# Design review: a nanobody against an NAD(P)H-dependent oxidoreductase subunit

The target is NAD(P)H-dependent oxidoreductase subunit E from Bacillota, possibly a single domain of it.

Target sequence: MKIEICVGSSCTMMSAMNILDYFEDWAENMRERAEEAEVEIEEIEVIPIKCRRNCKGAYDASPVVYINGEIIENANNDKILEEIFKVYDFKGLM

Starting nanobody, numbered sequentially along the chain: QVQLQESGGGLVQPGGSLRLSCAASGSISSFELLGWYRQPPGKQREWVATIFRSGSTEYADSVKGRFAISRDNAKNTVYLQMNDLKPEDTAVYYCNAYLNRENSWGQGTQVTVSS

Co-folded model of the target and the binder:
């Protein structure tokens, strides 16, 4: 699973770095739990990316996050967690 | 850490229904995730259902359409309504709460589905 977090100038002002920090730590906790339980999990990649300005026109969609390429606009931790549960098998670790 | 206590488990015939309750010792309204897991006999614990802070819900494929998770923030209680129960639903059911990268677990309640 790939979590891409836009850290461009618009997104950075809207706490994108807090989102990045949260999910980097979340991914590390998942790896630790998997190792302790001796369970294999799908790799989790948390990647800061440059702003792509995918929202043009009269409104601002920042911060923007992509999960396996699917966009989340006006992202926060709750929205991102909801999308993760749709695409990721936790193997009982969470 | 919140303390969680499950109740409502028991013995039921196939096709029957049960409602599990999970009482929390404190407020549940701020928790990022509230959920149910189960451990079938001789198997690893598996995810069943989650309710998010927003009120959205997600279910394991094996229980979709049969189980419903809900919560009552005023009573600090999470529920699992289990309908059309099958023998493969036999397990110890655990309540789970997730906040700030930490999990809290209940002690579990036994559900047995047998003819």
């Amino acid at each position: 699973m790939k979590i891409e977090i836009c850290v461009g100038s618009s997104c950075t002002m809207m706490s994108a770095m807090n989102i990045l920090d949260y999910f980097e730590d979340w991914a590390e906790n998942m790896r630790e739990r998997a190792e302790e339980a001796e369970v294999e999990i799908e790799e989790i990649e948390v990647i800061p990316i440059k702003c792509r300005r995918n929202c043009k026109g009269a409104y601002d969609a920042s911060p923007v996050v992509y999960i396996n390429g699917e966009i989340i606009e006006n992202a926060n931790n709750d929205k991102i967690l909801e999308e993760i549960f749709k695409v990721y098998d936790f193997k009982g670790l969470m | 850490q919140v303390q969680l206590q499950e109740s409502g488990g028991g013995l039921v015939q196939p096709g029957g229904s049960l409602r599990l309750s999970c009482a929390a010792s404190g407020s549940i309204s701020s928790f990022e995730l509230l959920g149910w897991y189960r451990q079938p006999p001789g198997k690893q614990r598996e995810w069943v259902a989650t309710i998010f802070r927003s009120g959205s819900t997600e279910y394991a494929d094996s229980v979709k359409g049969r189980f419903a998770i809900s919560r009552d923030n005023a009573k600090n209680t999470v529920y699992l309504q289990m309908n059309d129960l099958k023998p493969e639903d036999t397990a110890v059911y655990y309540c789970n709460a997730y906040l700030n990268r930490e999990n809290s677990w209940g002690q579990g309640t036994q559900v047995t589905v047998s003819s």

Every structure and every binding verdict below comes out of computational prediction; nothing here has been measured.

## The CDR2 edge, CDR3 and the tip of CDR1

The first design combines S56→D in CDR2 with Y98→R in CDR3. Probably, this pair leaves the binder holding the target about as tightly as before, so the starting nanobody remains the current lead. S56 only grazes the target's E82, while Y98 lies against the target's M94. In the variant the whole predicted pose is different: D56 sits against the target's K50, and R98 reaches M17 and L20 and forms salt bridges with D21 and E24. The new charges are well matched to their neighbors, but the contact between residue 98 and M94 is gone, which may be why the exchange comes out even.

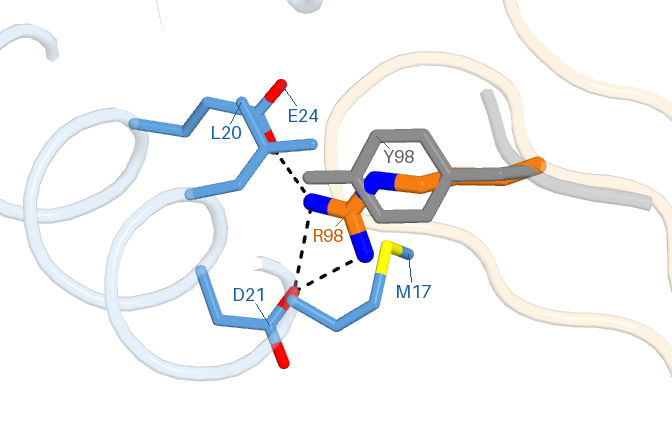
Close-up of Y98→R, with the old binder laid onto the new pose: old side chain gray, new one orange, and target residues M17, L20, D21 and E24 blue. Here and below, any dashes link polar atoms that lie close in one sampled model; some don't hold up in repeat predictions, and the text doesn't count them.

The next design joins E32→D in CDR1 with R53→G in CDR2. For this variant, binding to the target probably deteriorates, and the lead is unchanged. In the lead, E32 hydrogen-bonds to the target's Y22 and rests against Y22 and L81, while R53 forms a salt bridge with the target's D78. The prediction does not settle on a reliable arrangement for the variant, so no replacement contacts can be read. Glycine has no charge to offer D78, a plausible part of the loss, though the shorter acid at 32 could also contribute.

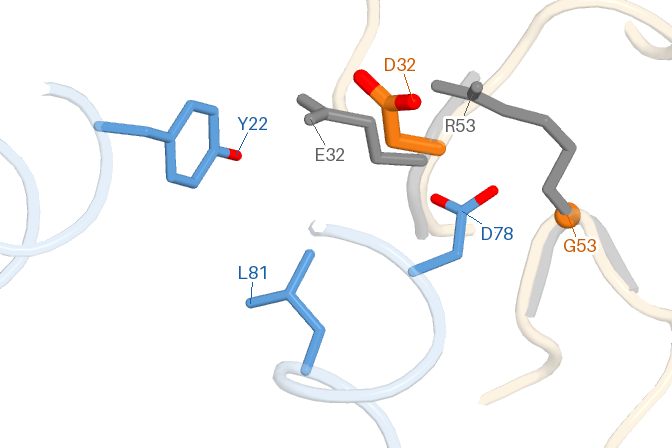
Close-up of E32→D and R53→G, with the variant laid onto the earlier design's pose, near target residues Y22, D78 and L81.

## CDR3 position 103 and CDR1 position 33

N103→L is a single substitution in CDR3. The predicted interaction between the target and the N103→L variant benefits, and it becomes the current lead. N103 barely meets the target's R33; L103 lies against both R33 and M94. Because nothing else changes, the gain belongs to this substitution. An apolar side chain probably suits the methionine better than a polar amide does.

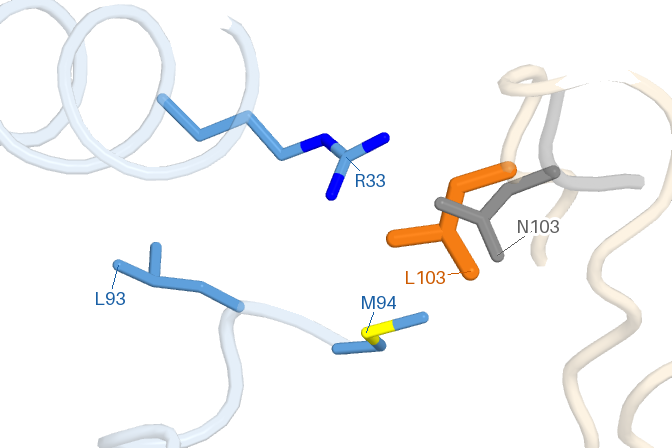
Close-up of N103→L beside target residues R33, L93 and M94.

On that background, L33→T in CDR1 is paired with S56→T in CDR2. For this variant, the predicted strength of binding grows, and both substitutions are carried forward. T33 keeps the contact with the target's F85 but gives up the one with M94. At 56, a hydrogen bond to the target's E82 is replaced by simple contact with it. Elsewhere, Y98 gains a hydrogen bond to the target's N29 and touches M30, and R101 gains a backbone hydrogen bond to R33, while Y37 loses M94 and R101 loses a salt bridge with D21. This mixed ledger does not explain the gain, nor does it show which substitution matters.

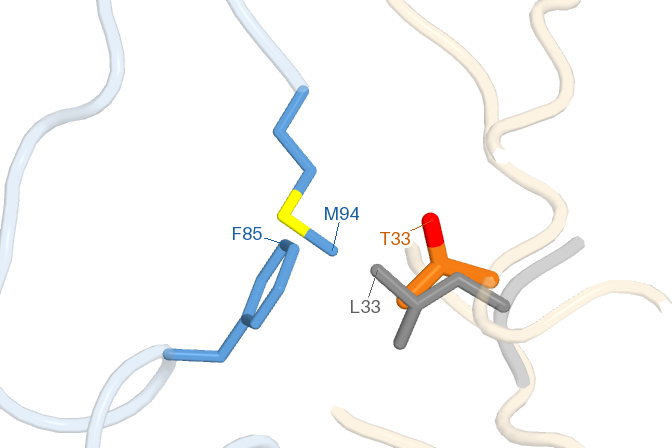
Close-up of L33→T beside target residues F85 and M94.

The following design takes T33→G in CDR1 together with L103→Y in CDR3. If this pair is introduced, the predicted verdict for binding is severe impairment, and the lead stays put. T33 had been resting on the target's F85, and L103 on L93 and M94. The variant has no dependable predicted pose. Glycine offers no side chain to cover F85, and tyrosine brings a larger, partly polar group to an apolar spot; either could hurt, and the pair does not separate them.

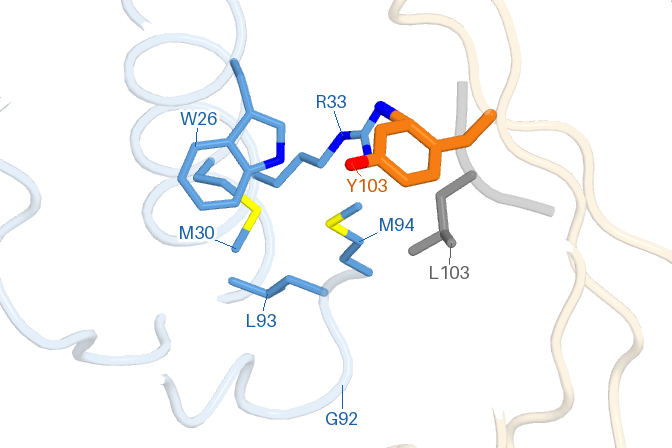
Close-up of L103→Y near target residues W26, M30, R33, G92, L93 and M94.

Another pair returns to position 33 with T33→L and trims CDR3 with Y98→A. Probably, these two leave the binder holding the target more tightly, and the variant becomes the current lead. L33 now touches the target's F85, F90 and M94, where T33 reached only F85. A98 keeps M94 but loses W26, M30 and the hydrogen bond to N29. E32 gains contact with L81 and M94, although it also comes close to D78, which has the same charge. R101 loses its side-chain contact with D25 and its backbone hydrogen bond to R33, and E58 loses K86. The wider apolar contact of leucine may outweigh what tyrosine gave up, but the two effects are not isolated.

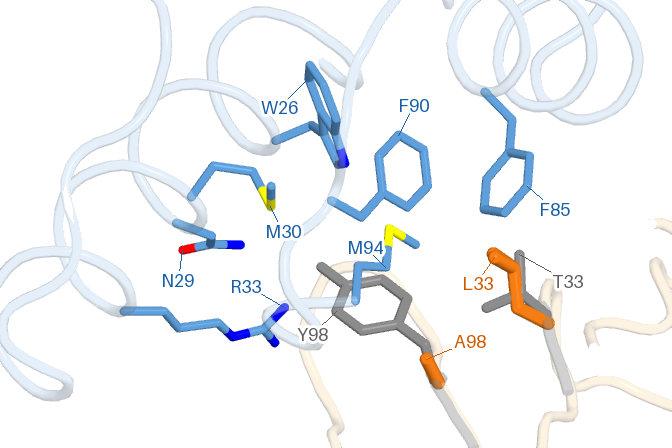
Close-up of Y98→A and T33→L among target residues W26, N29, M30, R33, F85, F90 and M94.

## The CDR3 loop, with neighbors in CDR1 and CDR2

A98→L and L103→W enlarge two CDR3 side chains at once. For this variant, predicted binding to the target deteriorates sharply, and the lead is kept. L98 loses the target's M94 and only brushes Y22; W103 keeps R33 and M94 but drops L93. The pose shifts, and E32 loses L81 and M94, even as R101 gains a salt bridge with D21. The added bulk may not fit the lead's arrangement, though which residue forces the shift is unclear.

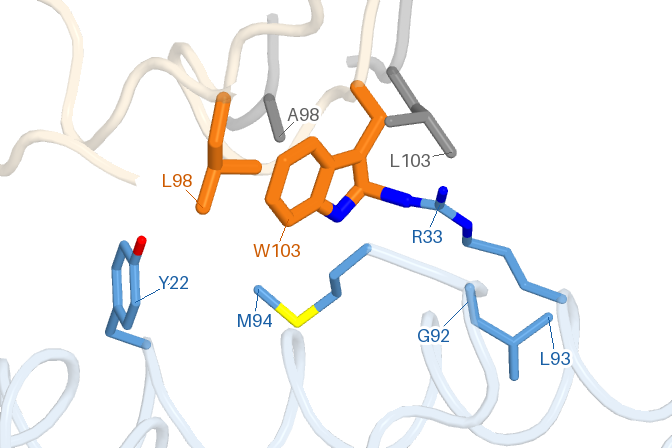
Close-up of L103→W and A98→L near target residues Y22, R33, G92, L93 and M94.

The next variant carries F52→Y in CDR2 and N100→G in CDR3. The predicted interaction between the target and this variant suffers badly, so neither substitution is kept. Y52 still lies against the target's E82 and F85, just as F52 did. N100, by contrast, had touched Y22 and W26, hydrogen-bonded to D25 and N29, and made backbone hydrogen bonds to N29 and R33; G100 retains only a backbone hydrogen bond, now to Y22. Losing that polar side chain is a reasonable suspect, but the tyrosine cannot be cleared while the two changes travel together.

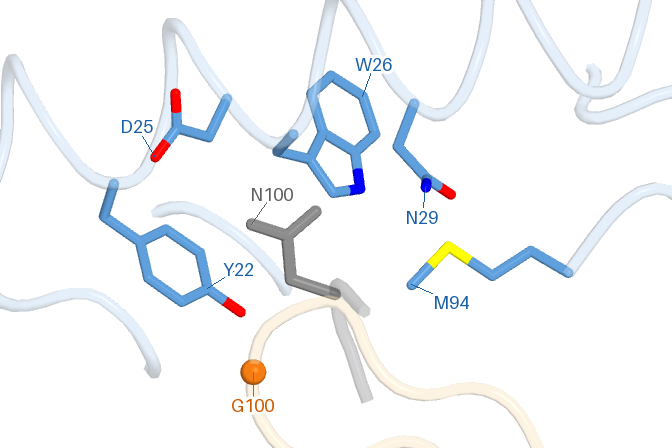
Close-up of N100→G beside target residues Y22, D25, W26, N29 and M94.

E32→Y in CDR1 comes with L99→I in CDR3. For this variant, the predicted strength of binding shrinks by a wide margin, and the lead holds. Y32 keeps contact with the target's L81 and M94 but loses both the hydrogen bond to and the contact with Y22. It also removes the like-charge approach to D78, evidently without enough benefit to compensate. L99 merely grazes R33 and M94, and I99 has no steady contact. The lost hydrogen bond may matter, but the pairing leaves that open.

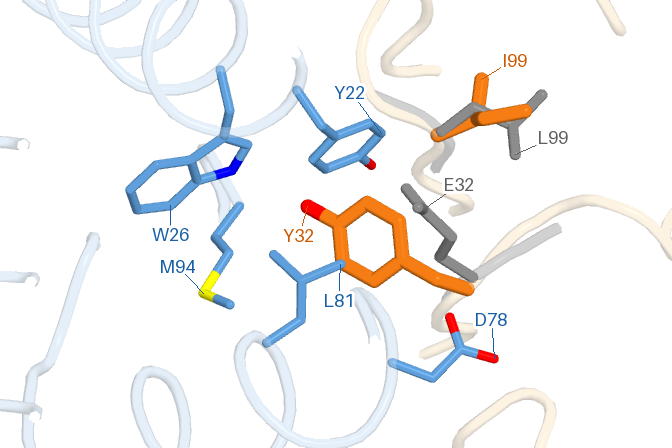
Close-up of E32→Y and L99→I near target residues Y22, W26, D78, L81 and M94.

E58→L in CDR2 is tried with L103→N in CDR3, which puts the starting residue back at 103. If both are introduced, the predicted verdict is again strong impairment, and the lead is retained. L58 keeps the target's F85 and adds K86. N103 keeps R33 and hydrogen-bonds to the backbone of L93, but loses side-chain contact with L93 and M94. Contacts from A98 and E32 to M94 disappear too. One polar bond probably does not repay the lost apolar contact, although the change at 58 could share the blame.

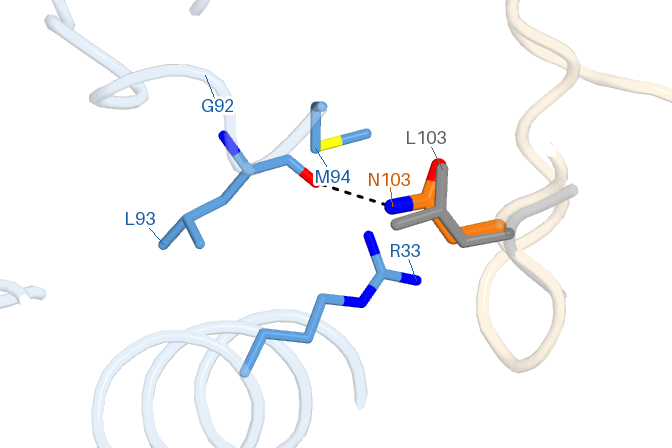
Close-up of L103→N beside target residues R33, G92, L93 and M94.

## CDR2 against the helix bearing E82 and F85

S54→D in CDR2 is combined with L103→K in CDR3. Probably, the pair leaves the binder holding the target much less tightly, so the lead does not change. S54 hydrogen-bonds to the target's E82, and L103 covers R33, L93 and M94. No trustworthy pose emerges for the variant. Both new residues bring a charge toward a target residue of the same sign, aspartate toward E82 and lysine toward R33, which is a likely but unseparated cause.

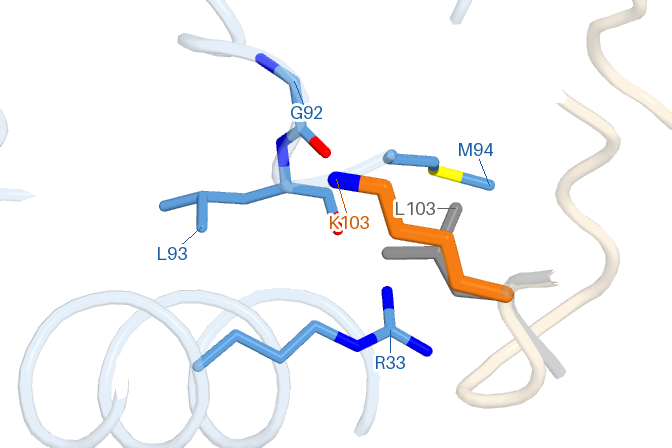
Close-up of L103→K, with the variant laid onto the earlier design's pose, near target residues R33, G92, L93 and M94.

S54→Q, also in CDR2, is joined by N96→D in CDR3. For this variant, binding to the target probably deteriorates by a large amount, and the lead remains. S54 again starts from its hydrogen bond to the target's E82, while N96 makes only slight contact with M94. The variant's predicted placement is too uncertain to show what replaces them. Glutamine is still polar but larger than serine, so size may count at 54; the new charge at 96 is an equally open possibility.

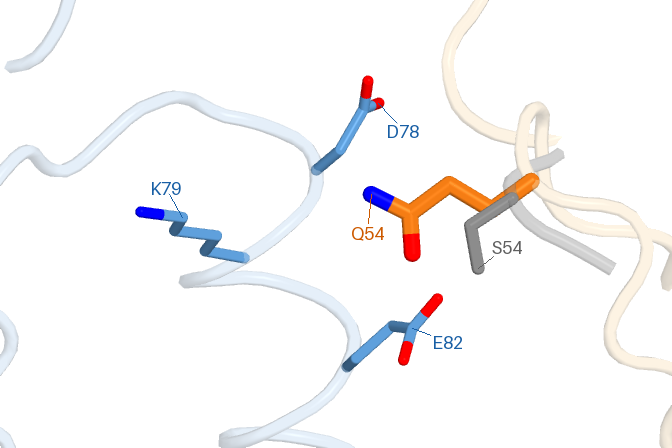
Close-up of S54→Q near target residues D78, K79 and E82.

T50→Y and F52→S alter two CDR2 residues that both touch the target's F85. The predicted interaction between the target and this variant suffers heavily, and both changes are dropped. F52 also lies against E82. The model finds no settled pose for the variant. Serine is small and polar where phenylalanine gave an aromatic surface to F85, which probably hurts, but the bulkier residue at 50 may do so as well.

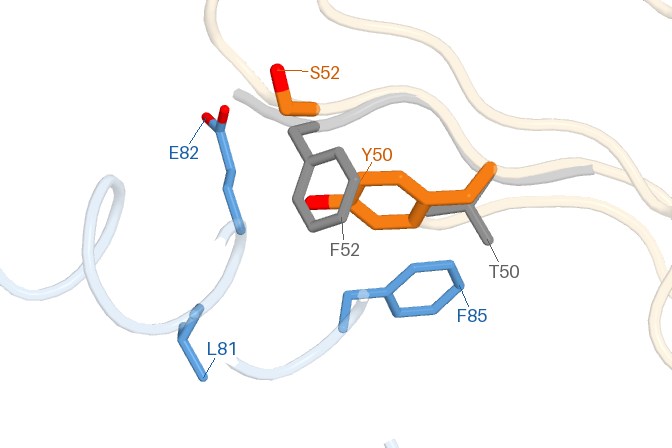
Close-up of T50→Y and F52→S, with the variant laid onto the earlier design's pose, near target residues L81, E82 and F85.

F52→Y then stands alone. For this variant, the predicted strength of binding shrinks greatly, and the lead keeps its phenylalanine. The only chemical difference is an added hydroxyl, yet the predicted pose is no longer reliable. The likely reading is that a polar group is unwelcome beside F85. This result also bears on the earlier pairing with N100→G: tyrosine at 52 is enough by itself for a large predicted loss.

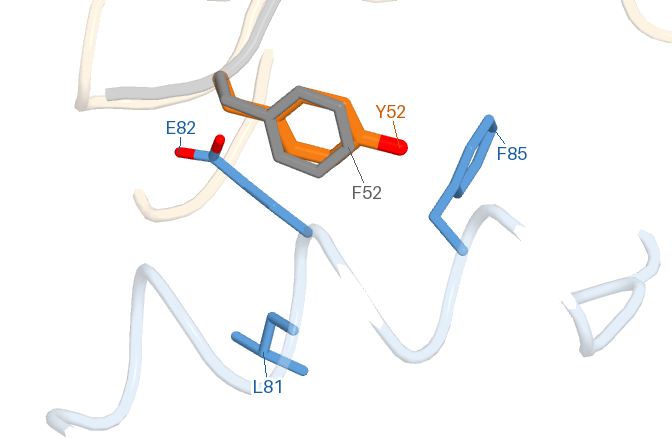
Close-up of F52→Y, with the variant laid onto the earlier design's pose, near target residues L81, E82 and F85.

## R101 in CDR3 and T56 in CDR2

R101→K is a single, charge-preserving substitution in CDR3. If it is introduced, the predicted verdict for binding is impairment, and arginine stays in the lead. K101 keeps the salt bridge with the target's D25, adds contact with Y22, D25 and W26, and gains a backbone hydrogen bond to R33. On contacts alone it looks richer, so they do not explain the loss.

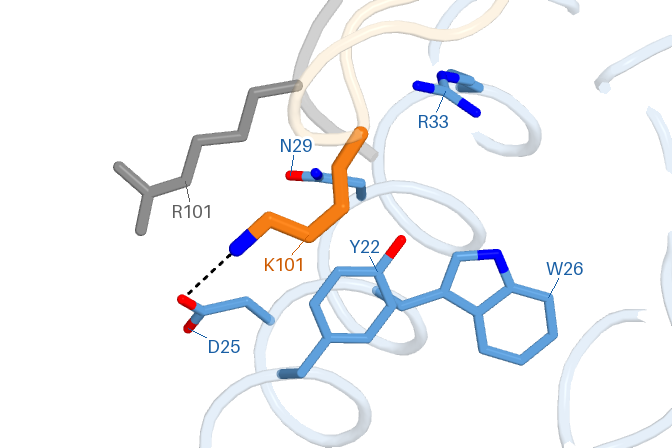
Close-up of R101→K among target residues Y22, D25, W26, N29 and R33.

T56→L in CDR2 is paired with L99→I in CDR3. Probably, this leaves the binder holding the target far less tightly, and the lead stands. T56 hydrogen-bonds to the target's E82; L56 touches E82 but cannot make that bond through its apolar side chain. I99 again lacks steady contact. E32 loses M94 and L33 loses F90, while R101 gains contact with D25 and a backbone hydrogen bond to N29. Losing a polar partner for E82 is a plausible cause, but L99→I is present too.

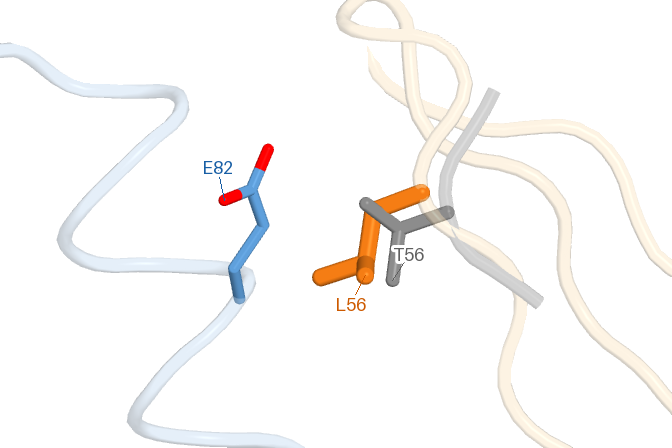
Close-up of T56→L beside target residue E82.

## The overall best design

The best design is the lead established by T33→L with Y98→A. Relative to the starting nanobody it carries S56→T, Y98→A and N103→L, with leucine restored at 33, and its predicted binding is far stronger.

Final nanobody: QVQLQESGGGLVQPGGSLRLSCAASGSISSFELLGWYRQPPGKQREWVATIFRSGTTEYADSVKGRFAISRDNAKNTVYLQMNDLKPEDTAVYYCNAALNRELSWGQGTQVTVSS

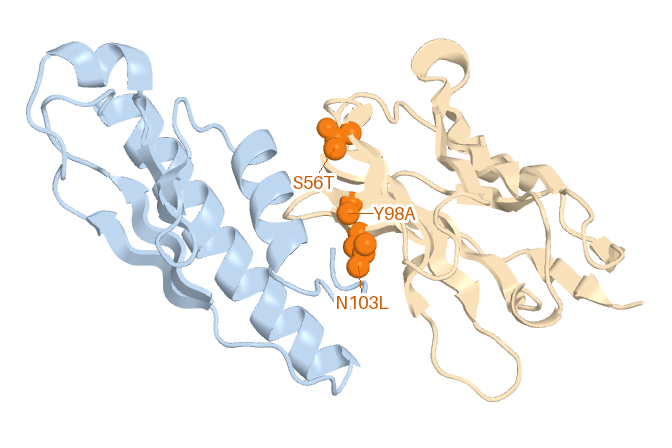
The whole final complex, target pale blue and binder pale orange, with the side chains that differ from the start shown as orange spheres.

## What this target wants from a binder

The predictions favor an apolar center flanked by matched polar contacts. On the binder, F52 faces the target's F85 and should stay phenylalanine: tyrosine alone is costly, and serine fails in a pair. L103 serves R33, L93 and M94. Its gain over asparagine is isolated, and tyrosine, tryptophan, lysine and a return to asparagine all appear in much weaker pairs. L33 adds contact with F85, F90 and M94, but threonine also appears in an improving pair, so the preference there depends on context.

Around that center, the predictions favor keeping R101 near D25, since lysine is weaker even with the salt bridge intact. They also favor E32 at Y22, R53 opposite D78, N100 among D25 and N29, and small, uncharged polar residues at 54 and 56 near E82. These preferences are less certain, because the alternatives were tested only in pairs. Alanine at 98 belongs to the best design, but its own contribution is unknown; arginine there comes with a different pose and no clear gain.

What to avoid, then, is polarity against F85, bulk or charge at 103, and a negative charge at 54 facing E82, the last two with the caution that paired changes demand. Positions 50, 58, 96 and 99 remain unresolved, and testing them singly would teach the most.